The target is an RNA-binding protein from Kocuria, possibly a single domain of it: MDQGVRSAEFGPPGPLRNRLVLLILRGQKTATSSLVSDYDVEGEPLPEPGELELLLNSNDRGVAVLETIAVTIVPLSDIPWSHVVAEGEGHTSLTDWRRDHEEYWAAHSPAGQLDDSTPVVMQEFRVVERLVAD

The starting binder is a nanobody: EVQLVESGGGLVQPGGSLTLSCAASGSSISNYRMAWYRQAPGKKRELVAGISTSGDTRYMDSVKGRFTISRDNAKNSVYLQMNSLRAEDTAVYYCTALDLSRSGRFLDQYWGQGTLVTVSS

The site lies largely on the target's strands, where hydrophobic Leu54, Val65 and Val128 sit among charged residues such as Glu67, Arg126 and Glu129. The nanobody meets it with all three CDR loops and part of its framework. Numbering runs sequentially along each chain. All structures are computer models, and binding effects are predicted from them rather than measured. Each variant is built on the best design so far, the template, and compared with it.

What is Gly104Arg + Asp108Arg expected to do to binding? Probably improve it. In CDR3, Asp108 has no steady contact, whereas Arg108 forms a salt bridge with target Asp2. Position 104 keeps its backbone hydrogen bond to target Gly62. Nearby, binder Leu107 gains packing against target Val5, while binder Arg105 loses its salt bridge to target Asp60 and lies against like-charged Arg61. The charge reversal at 108 plausibly helps, but neither swap is tested alone. Both enter the template.

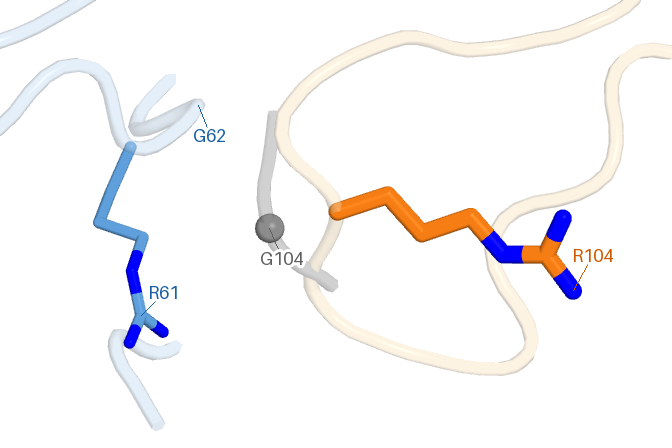
Gly104Arg, with the old residue in gray, the new side chain in orange, and target Arg61 and Gly62 in blue. These views use one predicted model apiece and draw its polar contacts as dashes; only those that persist from model to model count as bonds in the text.

How should Ser103Arg rank against the template? Far below it in predicted binding. This CDR3 serine has no steady target contact in the template, yet the arginine variant cannot be placed reliably on the target. Lost contacts do not explain this; there may be too little room for a long side chain.

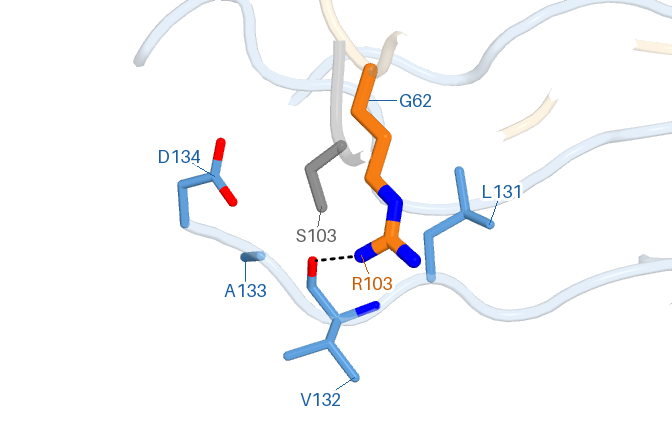
Ser103Arg near target Gly62 and Leu131 through Asp134.

Leu100Val and the template bind about equally: true or false? False; the variant is predicted to bind far worse. Leu100 in CDR3 rests against target Glu129, and with valine no convincing complex emerges. Valine is also hydrophobic, but shorter and branched closer to the backbone, so reach and shape appear to matter.

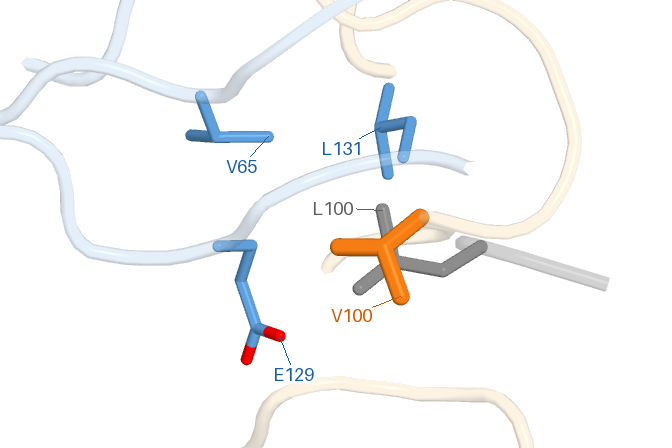
Leu100Val laid onto the template's pose, with target Val65, Glu129 and Leu131.

Is Leu100His + Arg108His bad news for binding? Yes, predicted binding suffers badly, and the binder's placement becomes uncertain. These CDR3 swaps replace both the leucine touching target Glu129 and the arginine paired with target Asp2. Histidine, polar and mostly uncharged, may imitate neither well, though the blame cannot be divided.

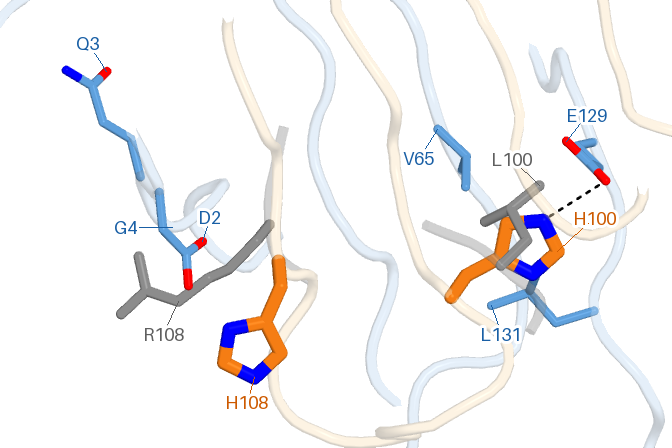
Leu100His + Arg108His, with target residues including Asp2, Val65, Glu129 and Leu131.

What outcome is expected from Arg58Trp? Probably much weaker binding. Arg58 in CDR2 lies against target Arg126, bringing two positive charges together. Tryptophan removes one of them but yields no dependable binding mode, perhaps because its large, rigid ring does not fit.

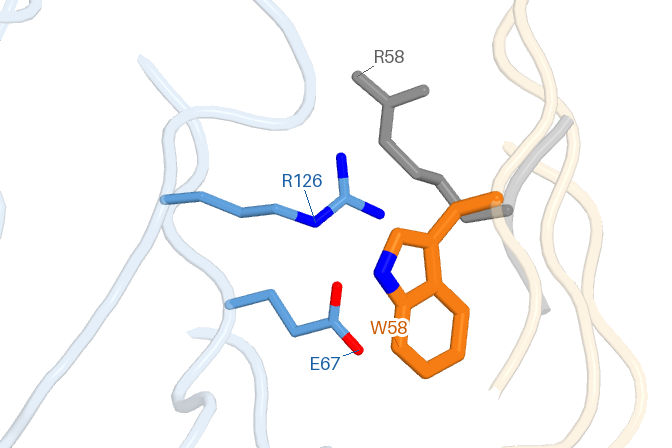
Arg58Trp beside target Glu67 and Arg126.

Where does Arg58Lys + Leu98Ala stand relative to the template? Far lower in computed binding, with no settled orientation. Lysine retains the positive charge that faces target Arg126, while alanine trims away the CDR3 side chain that touches target Val65. Either swap could be responsible.

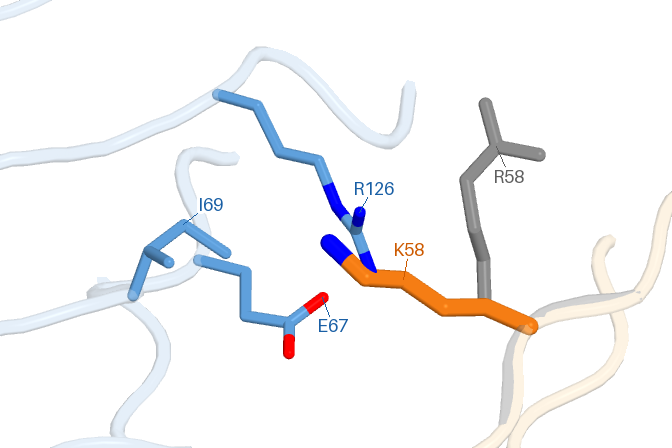
Arg58Lys overlaid on the template's pose, with target Glu67, Ile69 and Arg126.

Is it true that Tyr110Arg binds about as well as the template? No, it is predicted to bind far worse. Tyr110 in CDR3 leans on target Asp2. Arginine might seem a natural partner for that acid, but the modelled complex becomes unreliable, suggesting that the ring supplies packing or loop support that charge cannot replace.

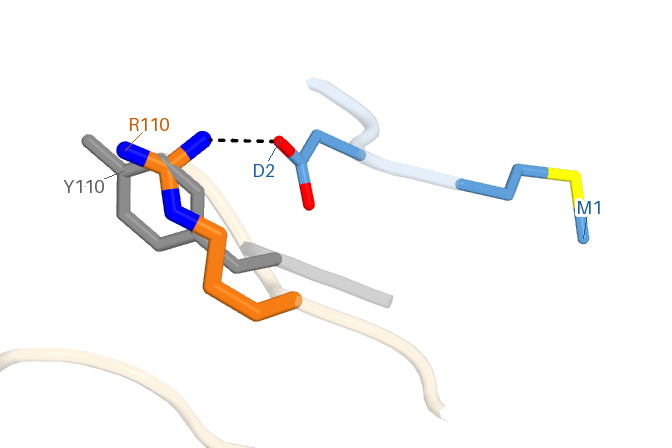
Tyr110Arg next to target Met1 and Asp2.

Does Thr53Phe hurt binding? Yes, modelled binding drops. Threonine and phenylalanine at this CDR2 position both merely graze target Glu129, so the ring adds no real contact. Elsewhere, binder Arg105 loses its packing against target Arg61, though the contacts do not show why.

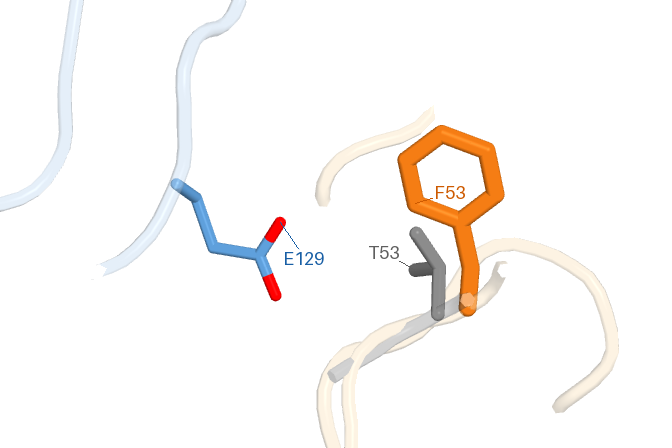
Thr53Phe with target Glu129.

What should Leu100Lys do to binding? It is expected to weaken it sharply. Lysine could in principle pair with Glu129, the target residue that leucine touches, but no trustworthy arrangement results. The position seems to need nonpolar packing despite the neighboring acid.

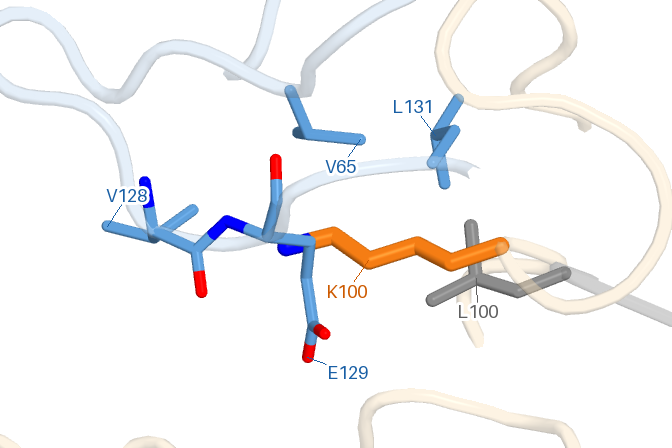
Leu100Lys placed on the template's pose, with target Val65, Val128, Glu129 and Leu131.

How does Arg58Thr rank against the template? Above it in predicted binding. Threonine keeps the contact with target Arg126 without setting a positive charge beside it. Relief of repulsion is the likely benefit, and the tryptophan result suggests that the replacement must also be compact. Thr58 joins the template.

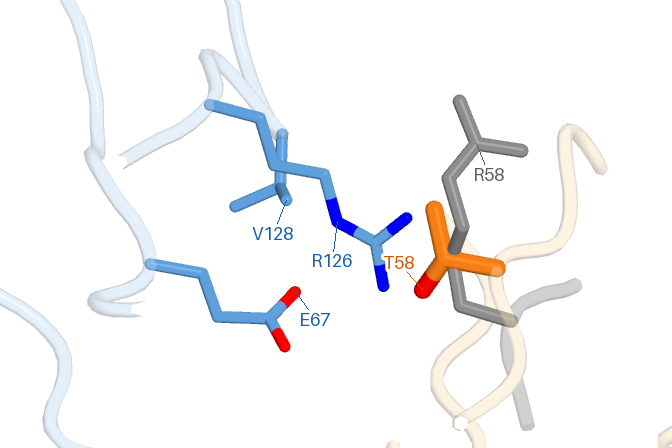
Arg58Thr among target Glu67, Arg126 and Val128.

Ser52Phe + Leu100Tyr leaves binding about the same: true or false? False; computed binding is far worse, and no clear docking emerges. In the template, Ser52 in CDR2 only brushes target Val128 and Glu129, while binder Leu100 now contacts both Glu129 and Leu131. Two aromatic rings may crowd this stretch, but their effects are not separated.

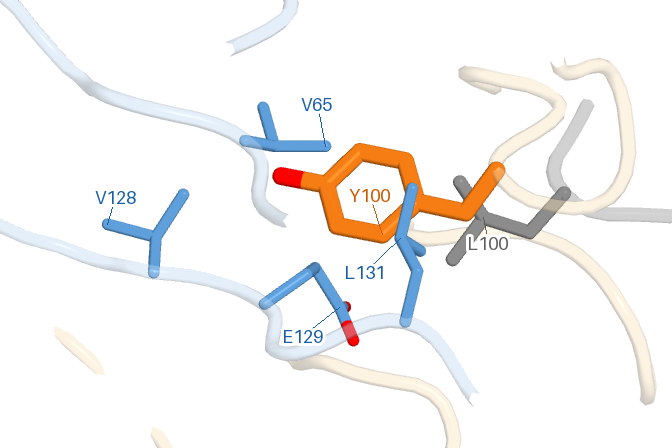
Leu100Tyr superimposed on the template's pose, with target Val65, Val128, Glu129 and Leu131.

Is Arg104Val a setback? Yes, predicted binding falls. In the current template, Arg104 lies against target Leu131 and Asp134, hydrogen-bonds to the Val132 backbone and forms a salt bridge with Asp134. Valine keeps only the backbone bond to target Gly62, so arginine's long, charged side chain appears to contribute in its own right.

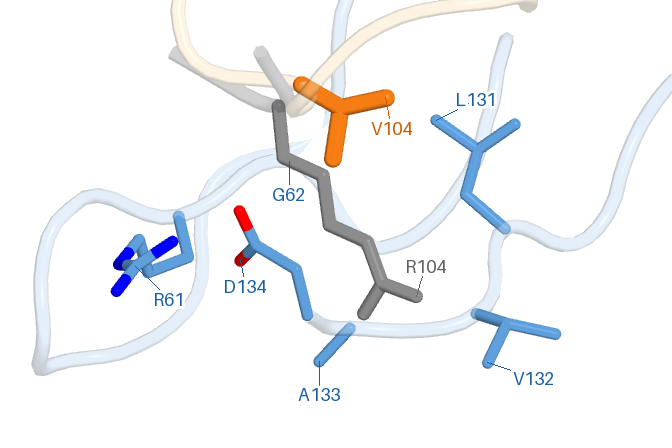
Arg104Val with target Arg61, Gly62 and Leu131 through Asp134.

What is the expected effect of Gln109Arg? Probably greatly diminished binding. Gln109 in CDR3 shares a backbone hydrogen bond with target Gln3, and the variant has no well-defined position on the target. Arginine could make the same backbone bond, so that contact alone does not explain the loss.

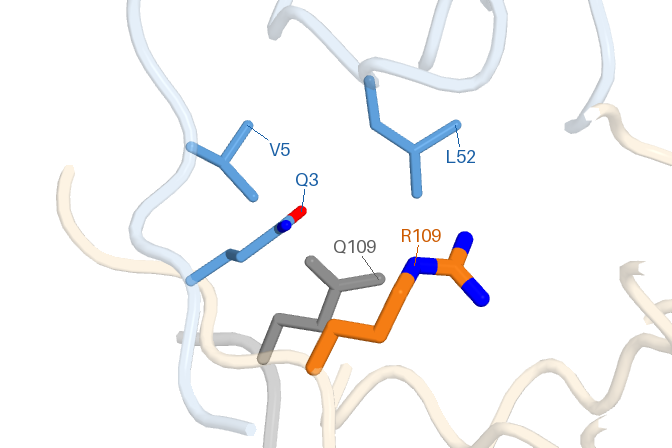
Gln109Arg near target Gln3, Val5 and Leu52.

Where should Leu100Asn be ranked? Far below the template in predicted binding, without a credible bound structure. Asparagine is close to leucine in size but polar, and presumably cannot reproduce its packing against target Glu129 and Leu131.

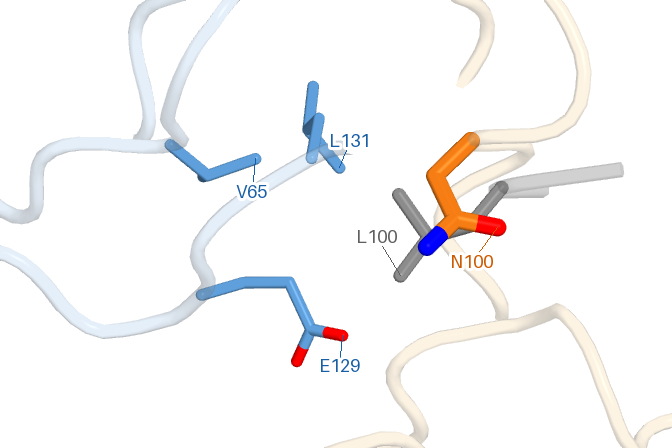
Leu100Asn beside target Val65, Glu129 and Leu131.

Is it true that Arg33Tyr and the template bind about equally? No, the variant is predicted to bind better. Arg33 in CDR1 touches target Val128 and Glu129, hydrogen-bonding to the former's backbone and forming a salt bridge with the latter. Tyrosine gives up those polar links and settles against target Leu52 and Val128. Binder Thr53 gains packing and a hydrogen bond with Glu129, and the backbone of binder Tyr59 bonds to target Arg126. The ring apparently suits the hydrophobic patch while CDR2 takes over the acid. Tyr33 is carried forward.

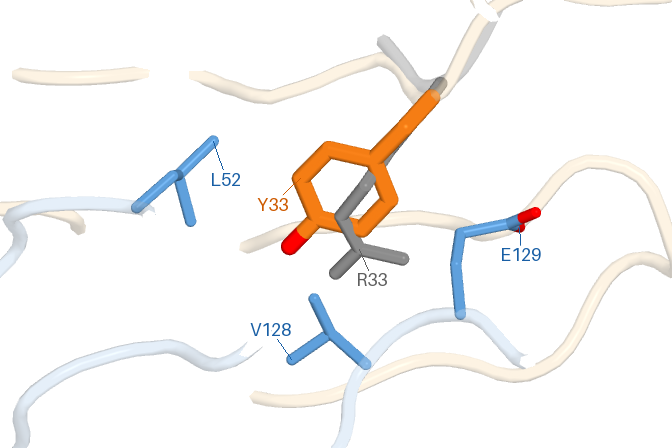
Arg33Tyr with target Leu52, Val128 and Glu129.

Is Thr53Asn + Arg108Thr bad for binding? Yes, modelled binding declines. Asn53 keeps a backbone hydrogen bond to target Glu129 but loses threonine's other hydrogen bond and packing. Thr108 scarcely reaches target Asp2 and Gln3, so the salt bridge disappears. Binder Arg104 also trades packing against target Leu131 for another bond to the Gly62 backbone. Either swap could account for the decline.

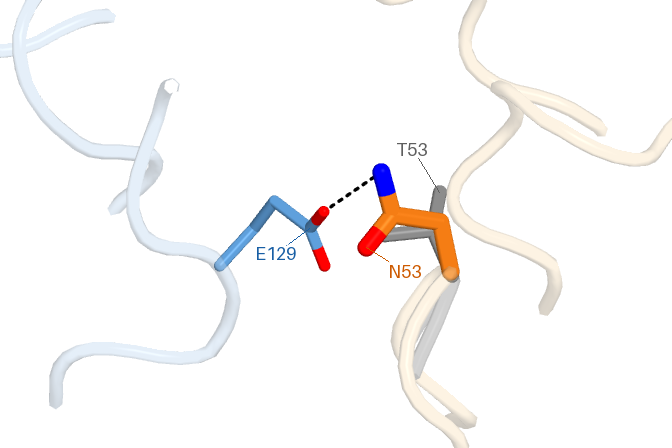
Thr53Asn beside target Glu129.

What is expected of Thr58Asn? Probably about unchanged binding. Asparagine rests against target Arg126 as threonine does, consistent with a preference for compact, neutral side chains here. The template keeps Thr58.

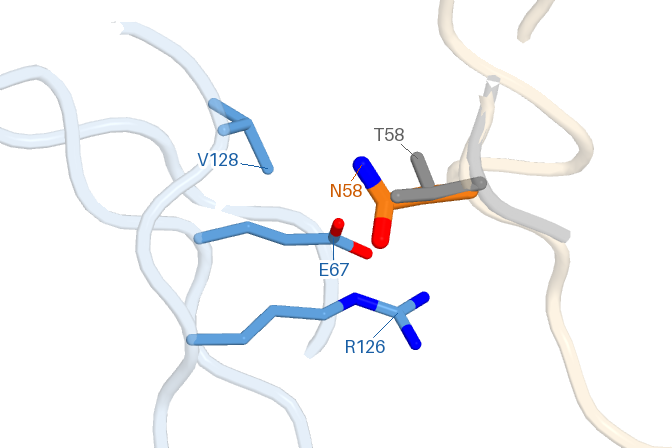
Thr58Asn with target Glu67, Arg126 and Val128.

The best-ranked design carries Arg33Tyr + Arg58Thr + Gly104Arg + Asp108Arg. It has a confidently modelled interface and is predicted to bind far better than the start: EVQLVESGGGLVQPGGSLTLSCAASGSSISNYYMAWYRQAPGKKRELVAGISTSGDTTYMDSVKGRFTISRDNAKNSVYLQMNSLRAEDTAVYYCTALDLSRSRRFLRQYWGQGTLVTVSS

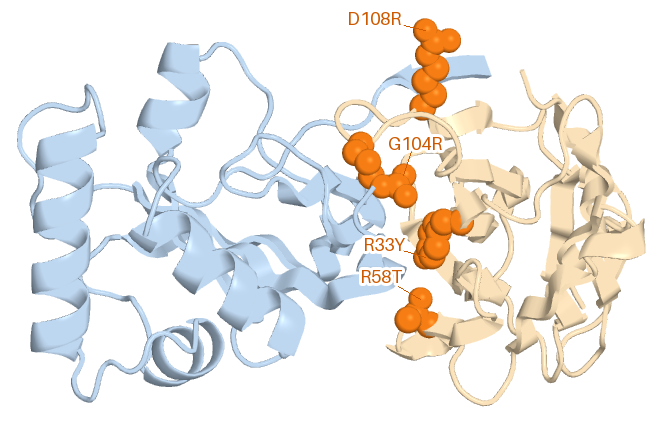
The final complex, with the target in pale blue, the binder in pale orange and the side chains that differ from the start as orange spheres.

The predictions favor a binder whose CDR3 carries much of the interface. Binder Leu107, Gln109 and the adjoining framework Trp111 make backbone hydrogen bonds with target Val5, Gln3 and Met1. Arginine suits position 108, opposite target Asp2, and position 104, where it reaches target Leu131 and Val132. Binder Leu98 covers target Val65, and leucine at 100 outranks every replacement tried. Outside CDR3, the models prefer tyrosine at 33 against target Leu52 and Val128, threonine at 53 against Glu129, and a small, neutral residue at 58 beside Arg126. Framework Tyr37, Lys44 and Leu47 also make contact but are untested.

The predictions argue against bulky rings at binder positions 53 and 58, positive charge at 58, and arginine at 103, 109 or 110. A nearby target acid is not reason enough to add a positive charge, especially where the existing side chain already packs against it.